Point mutations in a nanobody designed against a DUF2188 domain

The target was a DUF2188 domain-containing protein from the candidate phyla of bacteria: MIPKQVWVSPNEDGWKVKSAGADRATAIVETKAEAVELAREIAMNKKAELIVQNSDGEIGWRNSYGSDTFPPRG

The starting binder was a 115-residue nanobody: EVQLVESGGGLVQAGESLRLSCAASGSTSSIAYMGWYRQPPGKQREGVAAIFNTGNEMYAESVKGRFAISKANAKNTVYLQMNSLRPEDTAVYYCKVFRRLRRYWGQGTQVTVSS

Here is the predicted structure of the unmutated complex.
Amino acid sequence: MIPKQVWVSPNEDGWKVKSAGADRATAIVETKAEAVELAREIAMNKKAELIVQNSDGEIGWRNSYGSDTFPPRG
Amino acid sequence: EVQLVESGGGLVQAGESLRLSCAASGSTSSIAYMGWYRQPPGKQREGVAAIFNTGNEMYAESVKGRFAISKANAKNTVYLQMNSLRPEDTAVYYCKVFRRLRRYWGQGTQVTVSS
Repeated sequence: MIPKQVWVSPNEDGWKVKSAGADRATAIVETKAEAVELAREIAMNKKAELIVQNSDGEIGWRNSYGSDTFPPRG
Repeated sequence: EVQLVESGGGLVQAGESLRLSCAASGSTSSIAYMGWYRQPPGKQREGVAAIFNTGNEMYAESVKGRFAISKANAKNTVYLQMNSLRPEDTAVYYCKVFRRLRRYWGQGTQVTVSS
């Protein structure tokens, strides 16, 4: 089974959160910090890998939630 | 600040439908998503459905095909249409808004499905 991935990428006017293989972004938000927090929730729920790009498009960091078990937090 | 007002809960029979509403007011620009969570009796709160600022929708596997989320953009109001309700859908349903790194919750509305 191919691991699920959620990407945080720079966009023209903000930051994009997108599941790998999806046709369009899940969300587009103003700041990287907001995109990361949103993407973290999605990745935890899907037990996916989170991949975060820098503003220049290079991968900055990544994290896997495959072994974690979370309920969504408020 | 964001204030959330939930409505539409109640007592219904298995197989019936309910429609929940959640209206967001206050500082509502830049909402990243609005969604629904539920807490069944004696269990942890779990995600049900969400609609993101791109129009993308997500659902829990247990509700796919039965529940539908939608949003009236001009009113910052999200709806949860719950069809083919089952006793296991019994829970307090909470509206959630994620905006600018902050998470906002409604006070909850009870949904009870009797067999």

The site comprised the target's strand from T26 to V29, the loops beside it, and a helix presenting acidic E34, E37 and E41 alongside hydrophobic L38 and I42. Numbering is sequential along each chain, with no antibody scheme, and all mutations were in the binder. Structures and binding outcomes alike were computed from modelled interfaces, not measured.

Mutant 1 combined F to M at position 52, K to R at position 96 and L to S at position 101, and predicted target engagement fell far below that of the starting design. F52 had rested against the target's T26, A27, L38 and I42, K96 had formed a salt bridge with its E41, and L101 had covered its A33, E34 and E37. The mutant could not be placed reliably, and no single mutation could be blamed.

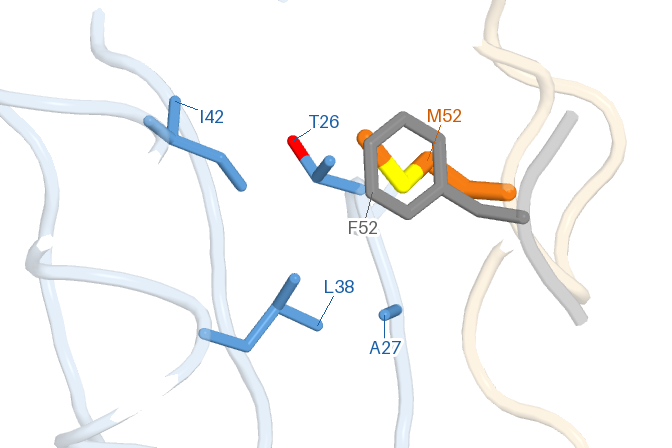
F to M at position 52 near target T26, A27, L38 and I42, with the old side chain gray, the new one orange and target residues blue. Here and below, any dashes link polar atoms that lie close in one sampled model; some don't hold up in repeat predictions, and the text doesn't count them.

After A to N at position 32, predicted binding was greatly reduced. This CDR1 alanine had only grazed the target's V29, E34 and L38. No dependable complex emerged with asparagine, perhaps because a larger, polar group did not fit that partly hydrophobic gap.

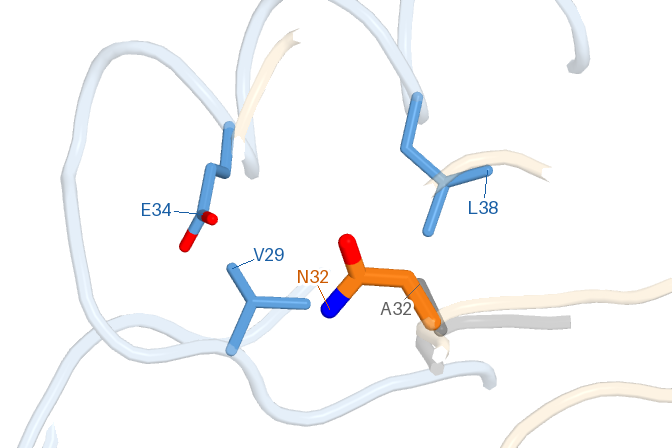
A to N at position 32, beside target V29, E34 and L38.

Given N to T at position 53, modelled binding dropped steeply. N53, in CDR2, had hydrogen-bonded to the backbone of target I28. Threonine is branched and has less reach, so it may have missed that bond, though the mutant's placement was too uncertain to tell.

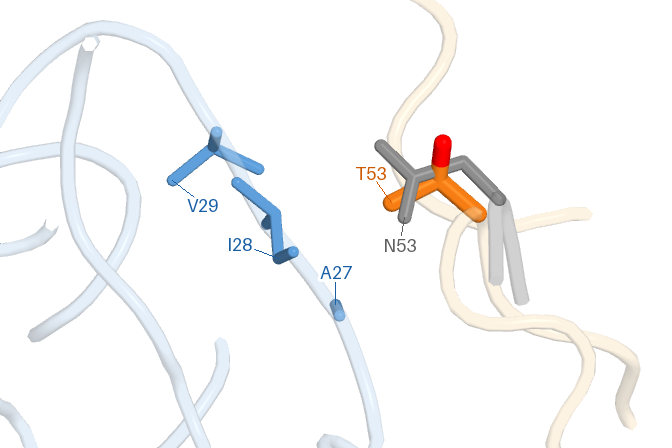
N to T at position 53, overlaid on the earlier pose with target A27, I28 and V29.

Applied to the starting design, N to M at position 56 was predicted to benefit binding. Asparagine had touched only the target's T26, whereas methionine reached R24 too, and binder N53 gained contact with A27. A longer, nonpolar chain plausibly lay better along the carbon portions of R24 and T26. This mutant became the current lead.

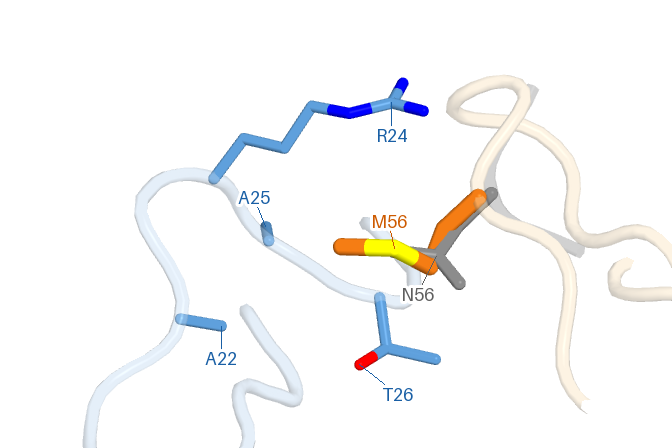
N to M at position 56, with target A22, R24, A25 and T26.

With N to Q at position 53, the binder was expected to bind far less readily than the current lead. Asparagine had sat against target A27 while bonding to the I28 backbone, and glutamine gave no trustworthy pose. Since it keeps the amide but adds a carbon, this result and the threonine one suggested that exact geometry mattered.

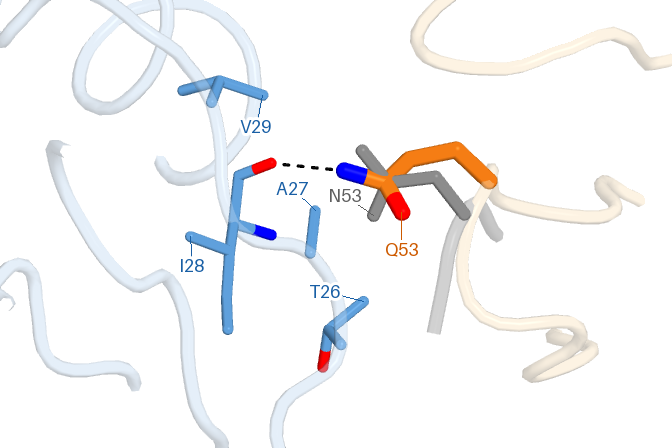
N to Q at position 53, alongside target T26, A27, I28 and V29.

The predicted effect of Y to Q at position 33 was a large loss of engagement. The CDR1 tyrosine had leaned on target L38 and hydrogen-bonded to E41. Glutamine can also donate hydrogen bonds but offers less nonpolar surface, which may be why the complex became uncertain in this background.

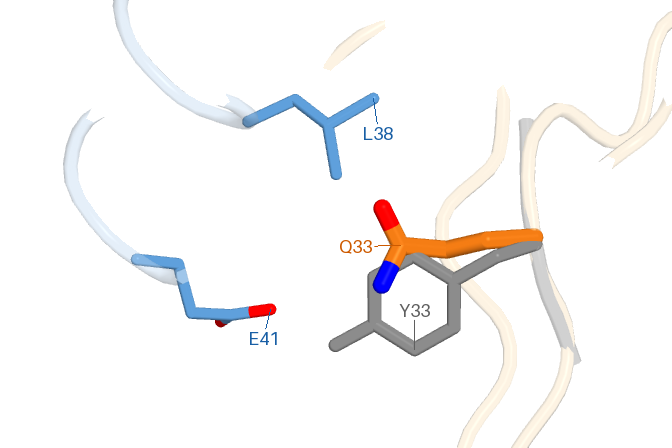
Y to Q at position 33, overlaid on the earlier pose with target L38 and E41.

Computed binding after Y to F at position 59 was about unchanged. Neither residue made lasting contact with the target, so the hydroxyl apparently contributed little. The current lead kept its tyrosine.

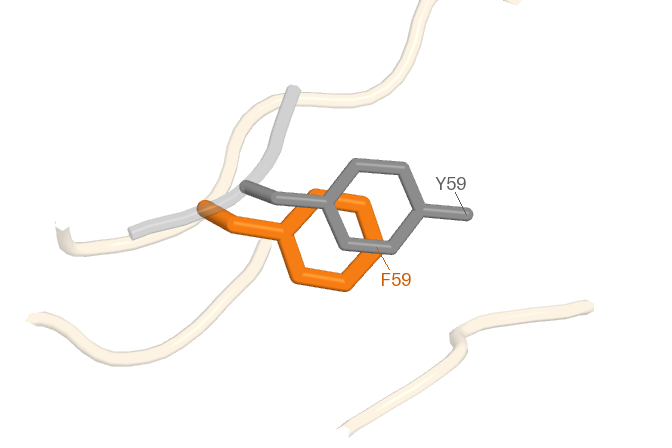
Y to F at position 59, with no target residue close enough to draw.

Given L to G at position 101, predicted binding stayed roughly level. The CDR3 leucine had covered the target's A33, E34 and E37, while glycine merely brushed E34. Binder S30 gained a hydrogen bond to target E30, but binder F52 and M58 lost contact with target L38 and K46, respectively. The leucine seemed dispensable, although it was retained.

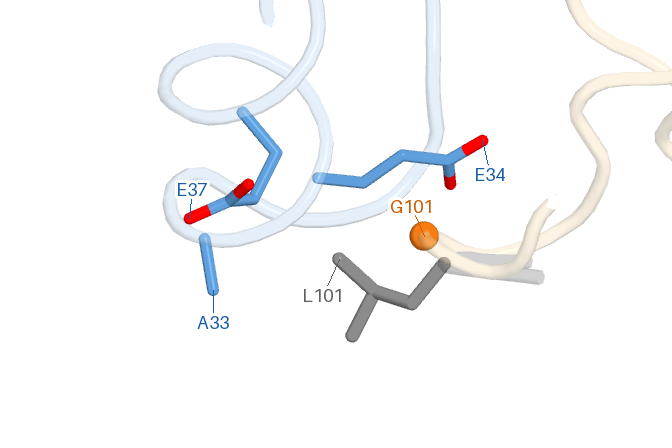
L to G at position 101, facing target A33, E34 and E37.

F to R at position 52 was predicted to be highly detrimental. In the current lead, this CDR2 ring lay against the target's T26, L38 and I42, spanning strand and helix. Arginine yielded no credible complex, probably because it brought a charge into a largely hydrophobic patch.

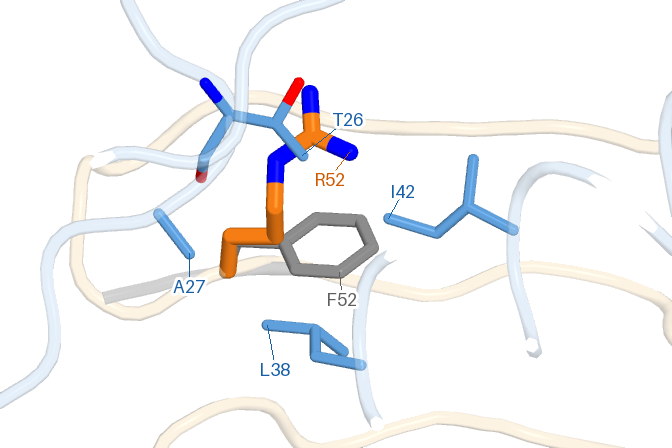
F to R at position 52, overlaid on the earlier pose with target T26, A27, L38 and I42.

Carrying S to H at position 30, Y to Q at position 33 and K to R at position 96, the binder was expected to bind more readily. Serine had only skimmed the target's E30 and E34, whereas histidine hydrogen-bonded to E30. Q33 stayed against target L38 without tyrosine's bond to E41, R96 preserved the salt bridge to E41, and binder N53 lost its contact with target A27. Glutamine had fared badly alone, so its effect evidently depended on its companions, but none of the three could be credited individually. All were carried forward in the current lead.

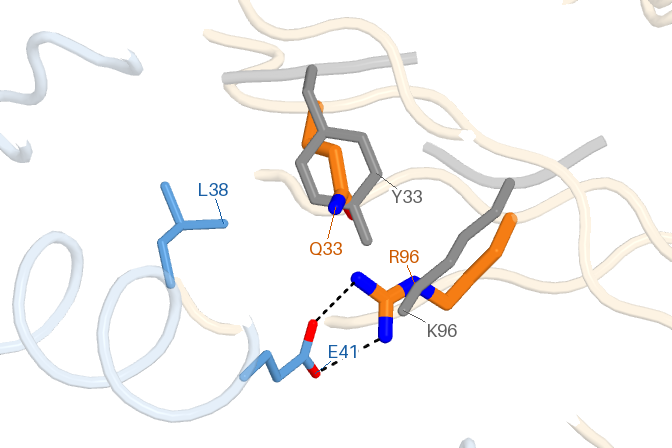
Y to Q at position 33 and K to R at position 96, with target L38 and E41.

With L to P at position 101, modelled engagement was far below that of the current lead. No reliable pose replaced the one in which leucine covered target A33, E34 and E37. Because glycine had been tolerated earlier, proline's constraint on the CDR3 backbone was a likelier cause than the missing leucine.

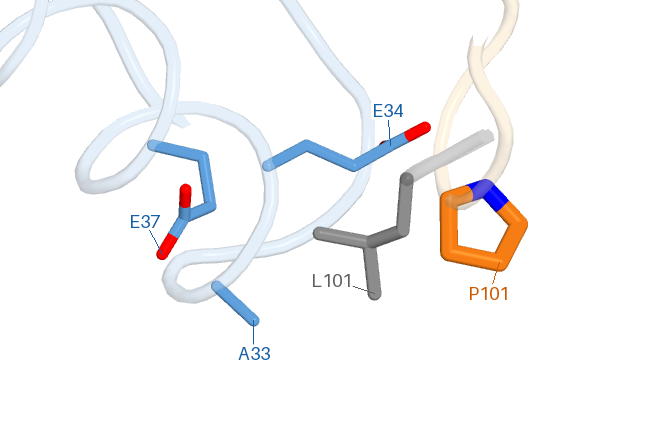
L to P at position 101, overlaid on the earlier pose with target A33, E34 and E37.

Predicted binding after R to I at position 96 was much weaker. Arginine had paired with target E41, but isoleucine made no consistent contact, and binder R103 also lost its salt bridge to target E37. A new hydrogen bond from framework Y37 to E41 did not make up the difference, suggesting that this acidic face needed a positive partner.

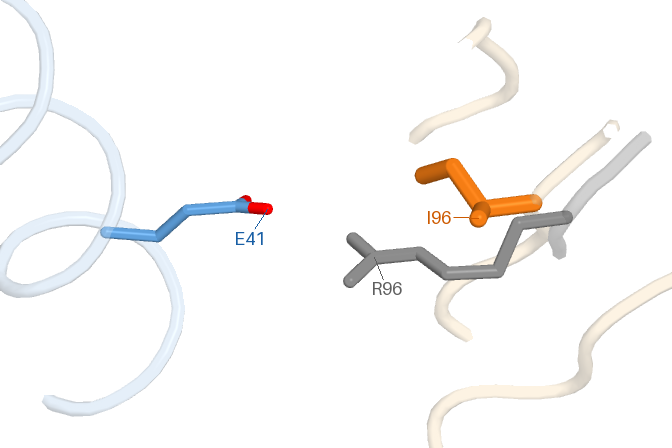
R to I at position 96, near target E41.

Given R to P at position 100, computed binding dropped sharply. R100 had made a salt bridge with target E30 and used its own backbone to hydrogen-bond to E34. Proline lacks both the charge and a backbone NH, and it stiffens the loop; any of these could explain why the mutant found no convincing placement.

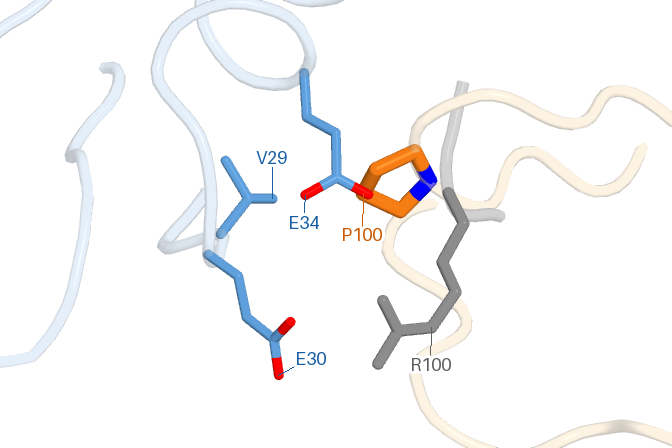
R to P at position 100, overlaid on the earlier pose with target V29, E30 and E34.

L to F at position 101 was predicted to harm binding. Phenylalanine kept the contacts with target A33 and E34 but lost E37. That loss hardly explained the result, since glycine had given up more at no clear cost. The bulky ring may simply have fitted poorly against the helix.

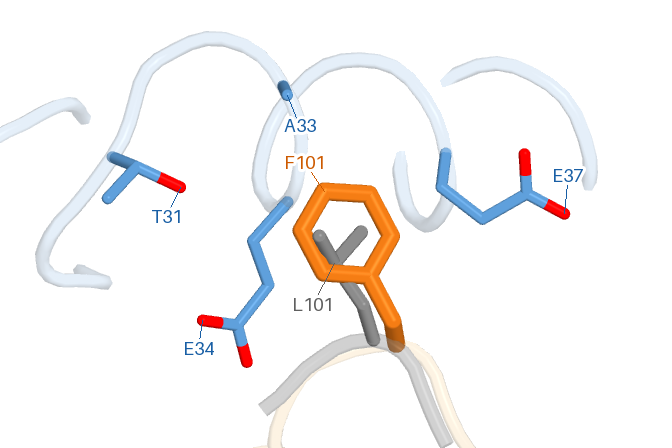
L to F at position 101, with target T31, A33, E34 and E37.

With Q to Y at position 33, M to N at position 56 and R to K at position 96, the binder was expected to bind much less readily. Y33 regained its hydrogen bond to target E41 and K96 kept the salt bridge, while N56 touched T26 but no longer R24. That fitted the earlier preference for methionine, without isolating it. Only H30 still differed from the start, so histidine alone could not sustain the gains.

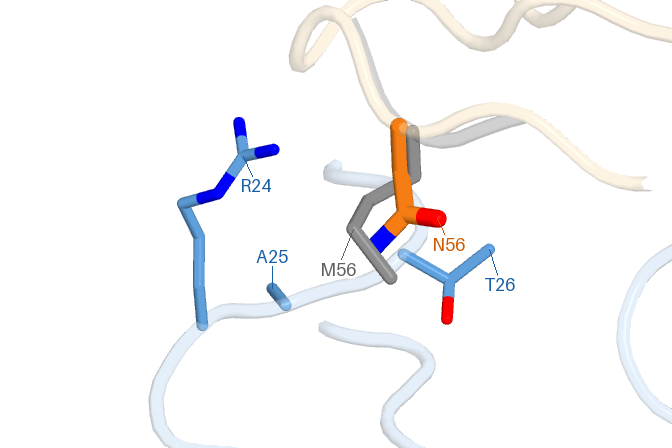
M to N at position 56, beside target R24, A25 and T26.

Together, F to L at position 98, L to V at position 101 and R to S at position 103 greatly reduced predicted engagement. In CDR3, L98 still met the target's E37 and L38, and V101 kept A33 and E34 but lost E37. Serine gave up both of R103's salt bridges, to target E37 and E41, and binder M56 slipped away from target R24. The lost charge was a plausible cause, though it was never tested alone.

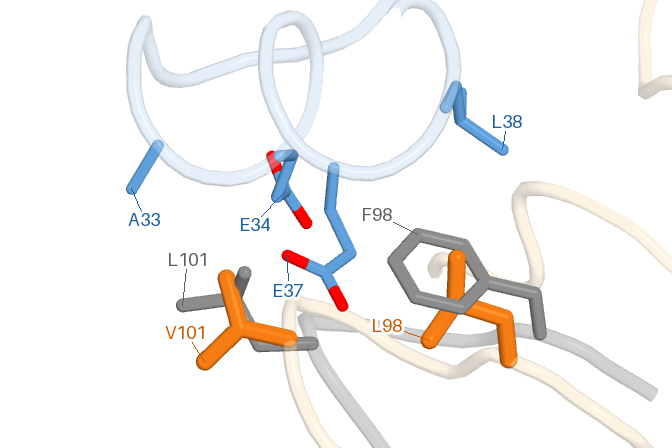
L to V at position 101 and F to L at position 98, with target A33, E34, E37 and L38.

After G to D at position 55, predicted binding improved. Both glycine and aspartate only lightly touched target R24, so the contacts did not explain the gain, although a negative charge near that arginine might have helped at a distance. This mutant became the current lead.

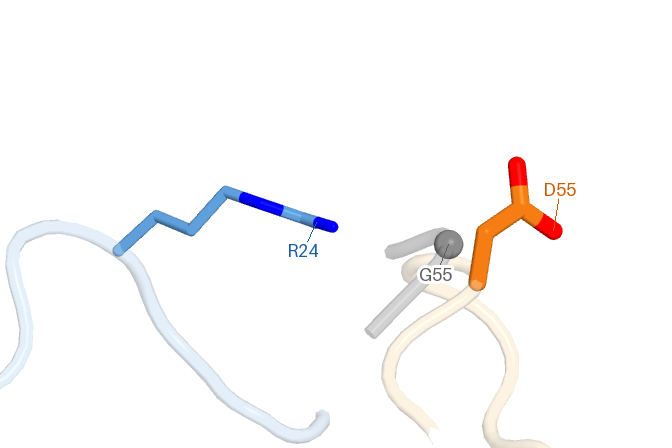
G to D at position 55, next to target R24.

That mutant was the best overall, carrying H30, Q33, D55, M56 and R96, and was predicted to bind far better than the start: EVQLVESGGGLVQAGESLRLSCAASGSTSHIAQMGWYRQPPGKQREGVAAIFNTDMEMYAESVKGRFAISKANAKNTVYLQMNSLRPEDTAVYYCRVFRRLRRYWGQGTQVTVSS

In its confidently modelled interface, Q33 hydrogen-bonded to target E41. Framework Y37, R45 and W105 met the target's tail at P71, R73 and G74, binder M58 reached target F70, and the backbone of binder Y59 bonded to target N45.

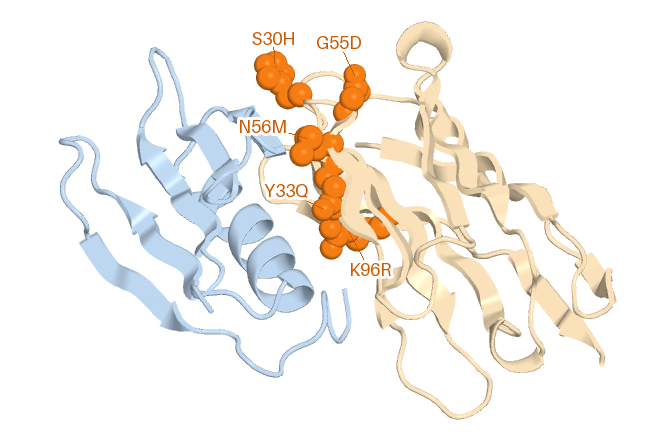
The whole final complex, with the target pale blue, the binder pale orange and side chains that differ from the start as orange spheres.

For this target, the predictions favored positive charge facing the acidic helix and adjoining E30, supplied by binder R96, R100 and R103. They favored hydrophobic cover around target L38 and I42, supplied by binder F52 and F98. Along the target's strand and preceding loop, they favored asparagine at binder position 53 for the I28 backbone, methionine at 56 against R24 and T26, and aspartate at 55; binder T54 also made hydrogen bonds there but was never varied. H30 and Q33 were supported only as a set with R96. The predictions argued against arginine at 52, asparagine in place of the small A32, even conservative swaps at 53, removing the charge at 96, proline at 100 or 101, and a bulky ring at 101.